# Side-chain preferences of a minibinder against a bacterial VHL beta domain protein

The starting design was a 74-residue minibinder directed at a von Hippel-Lindau disease tumour suppressor beta domain-containing protein from Rhodobacterales. All structures and changes in binding reported here were predicted, not measured.

Target sequence: MKAIFAFLSAGLLAQPFAASAQEIMSVNNMDQSCRNHYPGPSPAGKDIMKVTFLNTRNALVWPAWINQGGFVAVYPEEIPPGGRYTTYTRVGHRWMMIDGSNWECVQHFTIEADTARYRIE

Starting design: MRVILRIRGKPPFPGEPAPELPLSEEALRRLERYVRVLARRPDVIIVEVEKEHFEAVHAILREAGAYFEIEPLD

In silico complex, binder last:
């Protein structure tokens, strides 16, 4: 009887959220382009290195680092058309590039030990 | 489309601990024009935002030295 009363009280508070299934979006649900360019979480990474991303697109790009939990960390920097973004990172880190006007994910990179320059196309 | 963002202070290096959230009350009031605040802690604010406001939110965060995180695939 006691467990039934406690359970019923909690159960009544859990009235169905019929509309809740449509409220929250993940990176996979932003649009199909992000599903195509999401490489998964960064590993802890190896050697620190300085890399440059060169934006050869005609649109503004936002650089994003995918953290070890798989969250897409969208940094506040903007890379204008023809512009560059230089940052410290680690070998093995994973980055995603986002069109700043329409939220499309346009490219991704895994940082390699022998490559310090990445072209956003 | 609605997106959940986790707003944090930008660390100087990817993977370092986030600093204390650098949003002034004025910046927070500007942000609240575009988002619904779901949770608020000293180091992070969790918000819901419609896609069409994403550029305005990004610009406010850029001025404040903050950034946002989008949930991973589960």

The binder's fourth strand paired with the target's backbone at Val72 and Val74. Its second helix lay against target Trp62, Pro76, Glu78 and Trp103, and a loop carrying binder Lys10, Phe13 and Pro14 reached target Tyr75, Tyr88 and Trp95. Each design was made from the best so far, called the working design, and compared with it.

## The paired strand and the neighbouring helix

The first design changed arginine 6 to isoleucine and tyrosine 67 to arginine. The predicted consequence was greatly weakened binding. Arg6 had rested on target Phe71, and Tyr67 on target Ala73, Val74 and Tyr75. The variant could not be placed reliably, so the cause remained unclear.

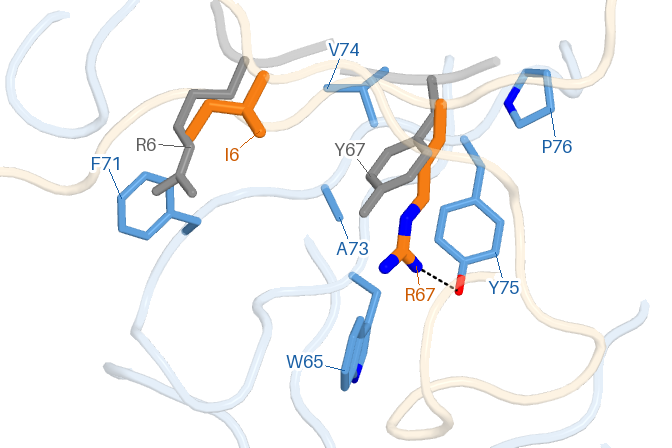
Arginine 6 to isoleucine and tyrosine 67 to arginine near target Phe71 and Tyr75, with old side chains gray, new ones orange and target residues blue. Here and below, any dashes link polar atoms that lie close in one sampled model; the description keeps to bonds found in a majority of the models.

With histidine 58 to phenylalanine and arginine 62 to histidine, affinity was estimated to be far below that of the working design. Phe58 met target Trp103 but could not reproduce the histidine's hydrogen bond to the backbone of target Tyr75. His62 replaced a salt bridge to target Glu78 with a hydrogen bond, and the binder shifted.

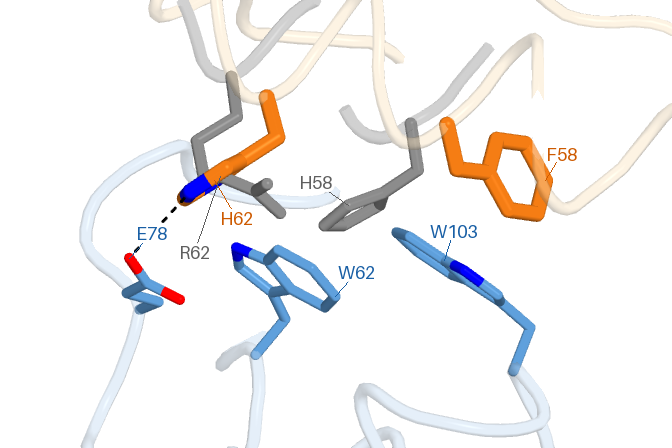
Histidine 58 to phenylalanine and arginine 62 to histidine beside target Trp62, Glu78 and Trp103, with the old binder overlaid on the new pose.

Changing arginine 62 to phenylalanine and proline 72 to methionine gave a much weaker predicted binder. This removed the same salt bridge, along with a rigid ring that had lain against target Gly70 and Phe71. No dependable pose emerged to show which loss mattered.

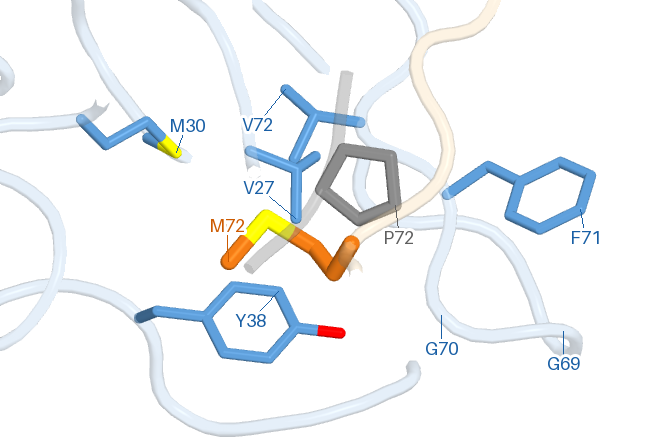
Proline 72 to methionine near target Gly70 and Phe71.

The computed consequence of phenylalanine 68 to histidine and leucine 73 to tryptophan was severely weakened binding. Phe68 had covered target Val74, and Leu73 had touched target Asn28 and Tyr38. Added polarity or bulk may have been unsuitable, but the binder's placement was too uncertain to tell.

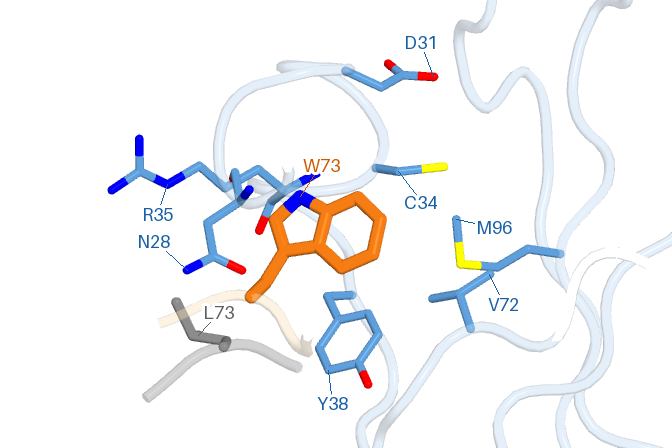
Leucine 73 to tryptophan near target Asn28 and Tyr38.

For tyrosine 67 to valine with phenylalanine 68 to methionine, estimated affinity was far higher than that of the working design. Val67 only grazed the target, while Met68 kept the backbone hydrogen bond to target Val74 and also reached target Trp103. The binder resettled, bringing its His58 against both residues and its Lys51 into a salt bridge with target Glu104. A strand-favouring valine and a flexible methionine may have seated better than the aromatic rings. This became the working design.

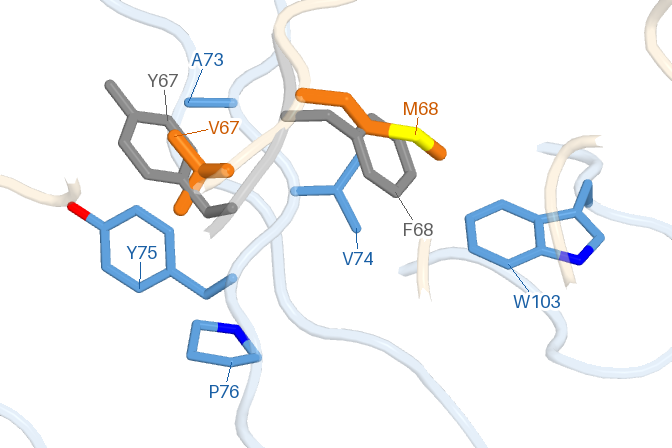
Tyrosine 67 to valine and phenylalanine 68 to methionine beside target Val74, Pro76 and Trp103.

## Loops and helix around the strand

Introducing proline 14 to glutamine and isoleucine 70 to tryptophan produced a weaker binder in the prediction. Gln14 kept the proline's contacts with target Trp65 and Trp95 and added Tyr75, while Trp70 extended from target Val74 to Ile98 and Trp103. The broader contact did not explain the decline, although losing proline may have loosened the loop.

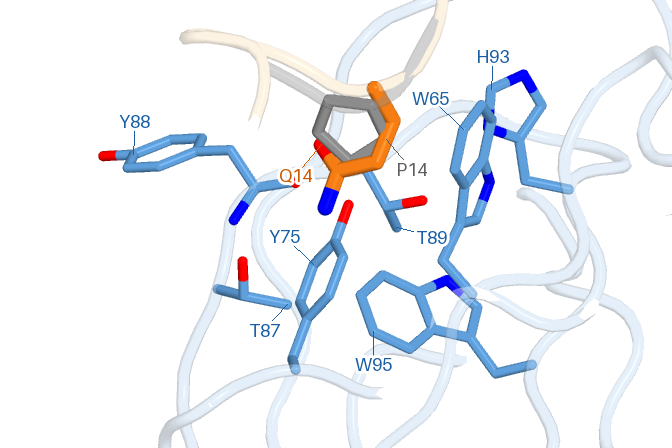
Proline 14 to glutamine among target Trp65, Tyr75 and Trp95.

Valine 67 to phenylalanine with proline 72 to serine was predicted to weaken binding sharply. Phe67 lay on target Ala73 and Tyr75, as the original tyrosine had, and Ser72 kept target Tyr38 but lost Gly70. Binder His58 returned to its starting partners and Lys51 lost its salt bridge, suggesting that the earlier reseating had been partly undone.

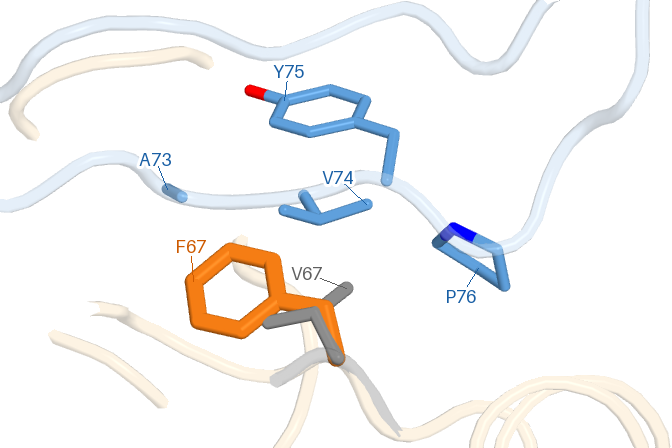
Valine 67 to phenylalanine beside target Ala73 and Tyr75, with the old binder overlaid on the new pose.

The variant carrying lysine 10 to methionine and lysine 51 to glutamate had a lower estimated affinity than the working design. Met10 still touched target Tyr75 and Pro76 but could not form a salt bridge with Glu77. Glu51 left target Trp103 and Glu104 and merely brushed Ala3. Removing positive charge near these acidic residues was a plausible cause.

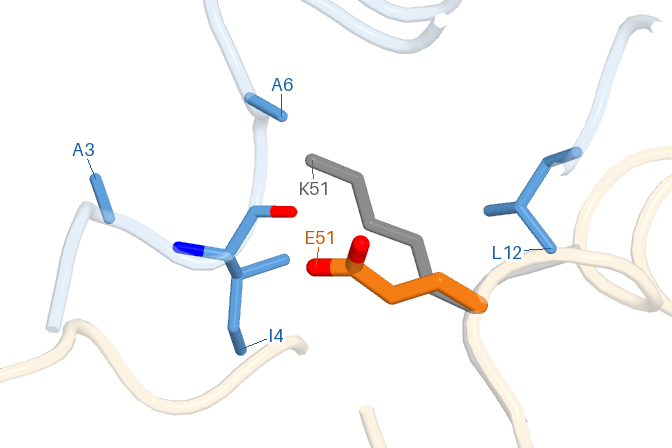
Lysine 51 to glutamate near target Ala3 and Ile4, with the old binder overlaid on the new pose.

With glutamate 55 to leucine and proline 72 to aspartate, the binder was expected to end up weaker. Leu55 settled against target Trp62 and Trp103, where glutamate had made little contact. Asp72, however, lost the proline's hold on target Tyr38 and Gly70, which may have outweighed that gain.

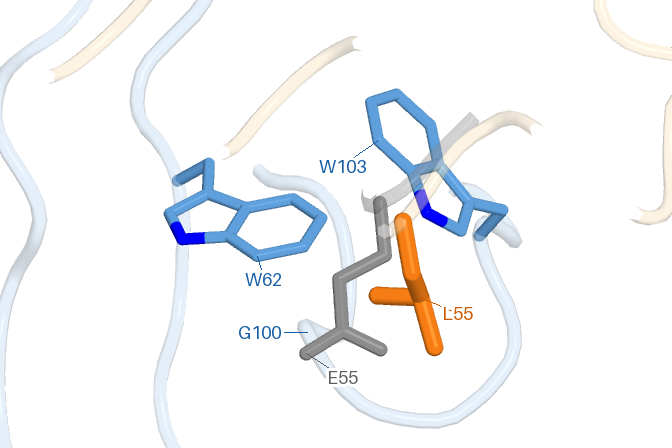
Glutamate 55 to leucine beside target Trp62 and Trp103.

The modelled consequence of isoleucine 70 to alanine and leucine 73 to threonine was roughly preserved binding. Ala70 left target Val74 and met Phe5 in a shifted pose, but kept its backbone hydrogen bond to Val72. Neither leucine nor threonine at 73 held a lasting contact. The backbone at 70 appeared to matter more than its side chain. The mutations were not carried forward.

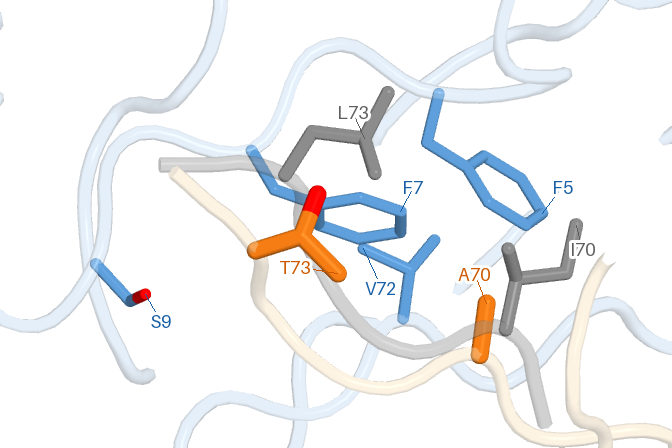
Isoleucine 70 to alanine and leucine 73 to threonine, with target Phe5 and Val72 and the old binder overlaid on the new pose.

## The loop at residue 13 and its surroundings

For phenylalanine 13 to isoleucine with phenylalanine 54 to leucine, estimated affinity exceeded that of the working design. Ile13 retained target Ile48 but gave up Tyr88, Thr89 and Arg90, while Leu54 stayed on target Trp103. As the binder moved, its Arg62 regained the salt bridge to target Glu78 and its Lys51 lost the one to Glu104. Smaller hydrophobic side chains may have eased the fit. The pair was adopted into the working design.

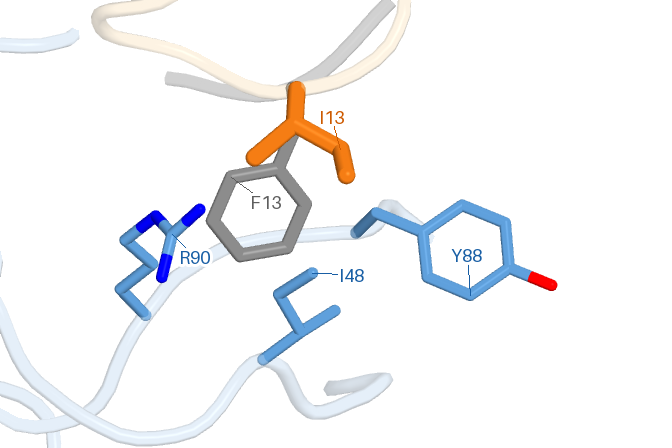
Phenylalanine 13 to isoleucine near target Ile48, Tyr88 and Arg90, with the old binder overlaid on the new pose.

Substituting isoleucine 13 to methionine and alanine 66 to glycine yielded a weaker predicted binder. Met13 reached beyond target Ile48 to Tyr88 and Arg90, and Gly66, like alanine, only skimmed target Val74 and Pro76. The contacts offered little explanation, though both replacements could have added unhelpful flexibility.

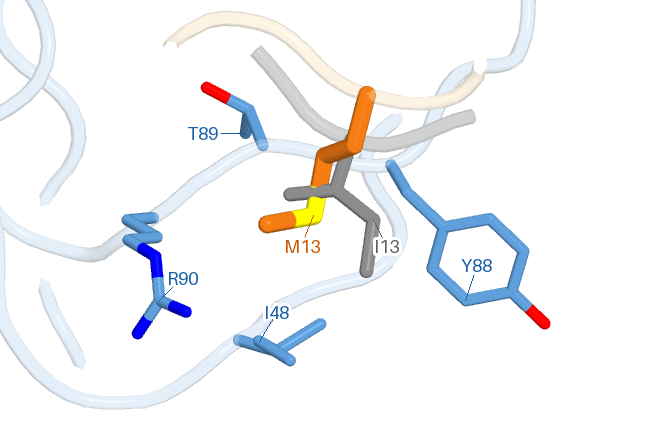
Isoleucine 13 to methionine beside target Ile48, Tyr88 and Arg90.

Lysine 10 to proline with arginine 62 to lysine was computed to weaken binding greatly. Lys62 preserved the arginine's contact with target Pro76 and its salt bridge to Glu78. Pro10 lost target Tyr75, Pro76 and the salt bridge to Glu77, making it the likelier cause.

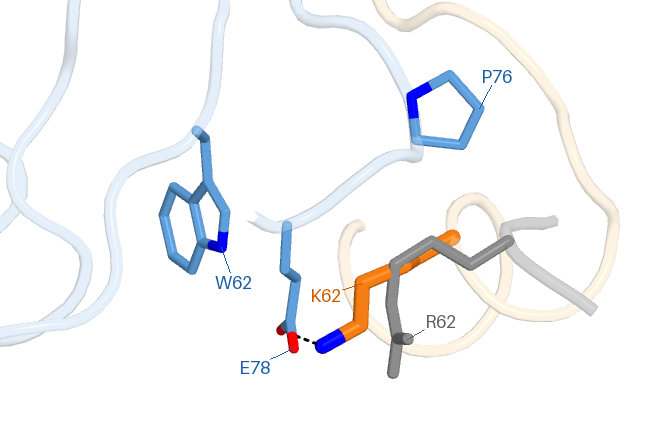
Arginine 62 to lysine beside target Trp62, Pro76 and Glu78.

With isoleucine 13 to phenylalanine and leucine 73 to glutamine, estimated affinity fell far below that of the working design. Phe13 recovered its original contacts, whereas polar Gln73 lost target Tyr38, which leucine had touched in this background. Binder Pro72 also moved from target Phe71 to Tyr38. Either mutation could have been responsible.

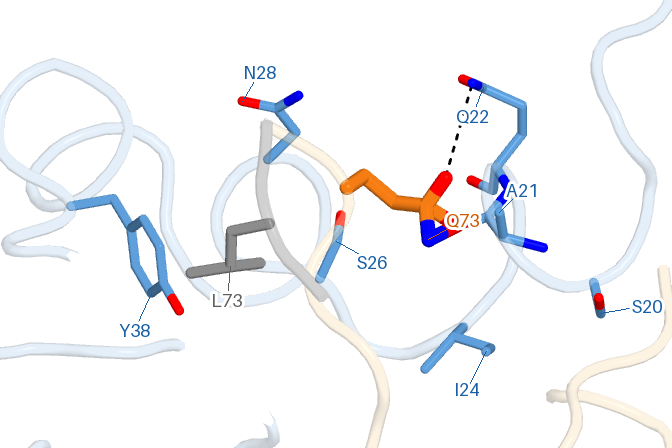
Leucine 73 to glutamine near target Ser26, Asn28 and Tyr38.

## The helix face and the C-terminal tail

Changing glutamate 55 to threonine and arginine 62 to leucine gave a stronger predicted binder. Thr55 formed a hydrogen bond to target Trp103, where glutamate had held no stable contact. Leu62 gave up the salt bridge but lay along target Pro76, Glu77 and Glu78, so charge there was evidently dispensable in this combination. Binder Arg2 also gained a backbone hydrogen bond to target Glu23. This became the working design.

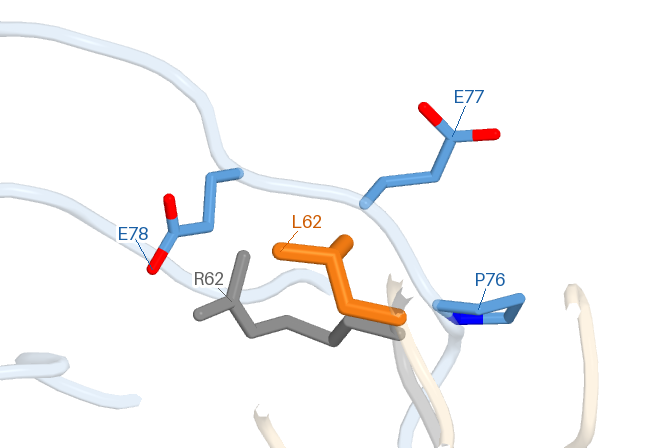
Arginine 62 to leucine beside target Pro76, Glu77 and Glu78, with the old binder overlaid on the new pose.

The predicted consequence of valine 3 to glutamate and leucine 73 to phenylalanine was weakened binding. Charged Glu3 lost the valine's hydrophobic contact with target Met25, and Phe73 moved from target Val27 and Tyr38 to Met96, Ile98 and Cys105. Binder Met1 and Arg2 also lost contacts, suggesting that the first strand had loosened.

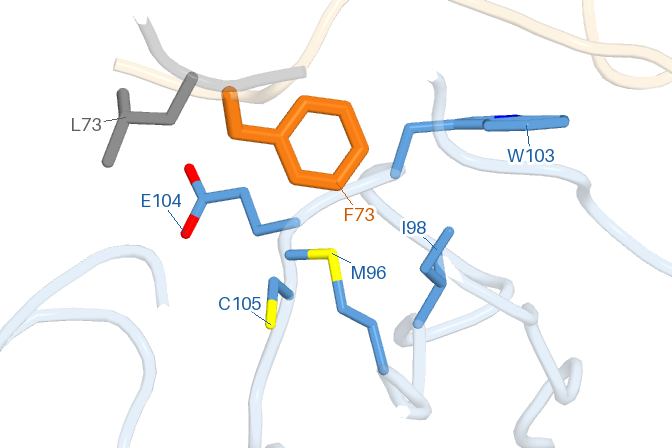
Leucine 73 to phenylalanine near target Met96, Ile98 and Cys105, with the old binder overlaid on the new pose.

For histidine 58 to arginine with glutamate 71 to tyrosine, affinity was estimated to be below that of the working design. Arg58 kept the hydrogen bond to target Tyr75 and added a salt bridge to Glu78. Tyr71 retained only target Phe71, losing Ile24, Ser26 and the backbone hydrogen bonds to Met25 and Val27. That lost pairing probably outweighed the gain.

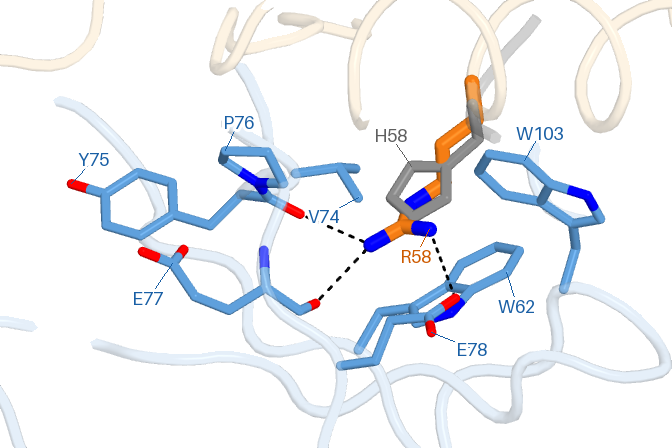
Histidine 58 to arginine among target Trp62, Tyr75, Glu78 and Trp103.

## The resulting interface

The best design overall carried Ile13, Leu54, Thr55, Leu62, Val67 and Met68. Its interface was modelled with confidence, and it was predicted to bind far better than the starting design.

Final design: MRVILRIRGKPPIPGEPAPELPLSEEALRRLERYVRVLARRPDVIIVEVEKEHLTAVHAILLEAGAVMEIEPLD

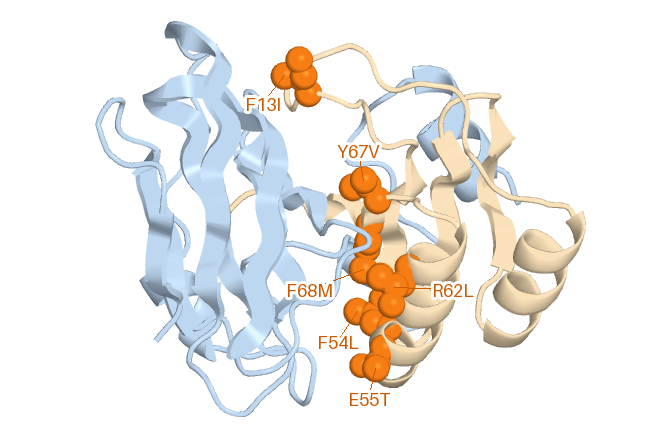
The final complex, with the target pale blue, the binder pale orange and side chains that differ from the start as orange spheres.

Because mutations were tested in pairs, the preferences at single positions remained inferences. The predictions favoured an interface built on backbone pairing: binder residues 68 and 70 with target Val74 and Val72, and binder residues 2, 4 and 71 with target Glu23, Met25 and Val27. Around this core they favoured moderately sized aliphatic side chains, namely Val3, Ile13, Leu54, Leu62, Val67, Met68 and, where it touched the target, Leu73.

Polar groups were favoured where they had partners: binder Thr55 at target Trp103, His58 at the backbone of target Tyr75, and Lys10 near target Pro76 and Glu77. The predictions argued against replacing binder Pro14 or Pro72, placing acidic residues at 3 or 51, and introducing aromatic rings at 13, 67, 71 or 73, even where a larger side chain touched more of the target.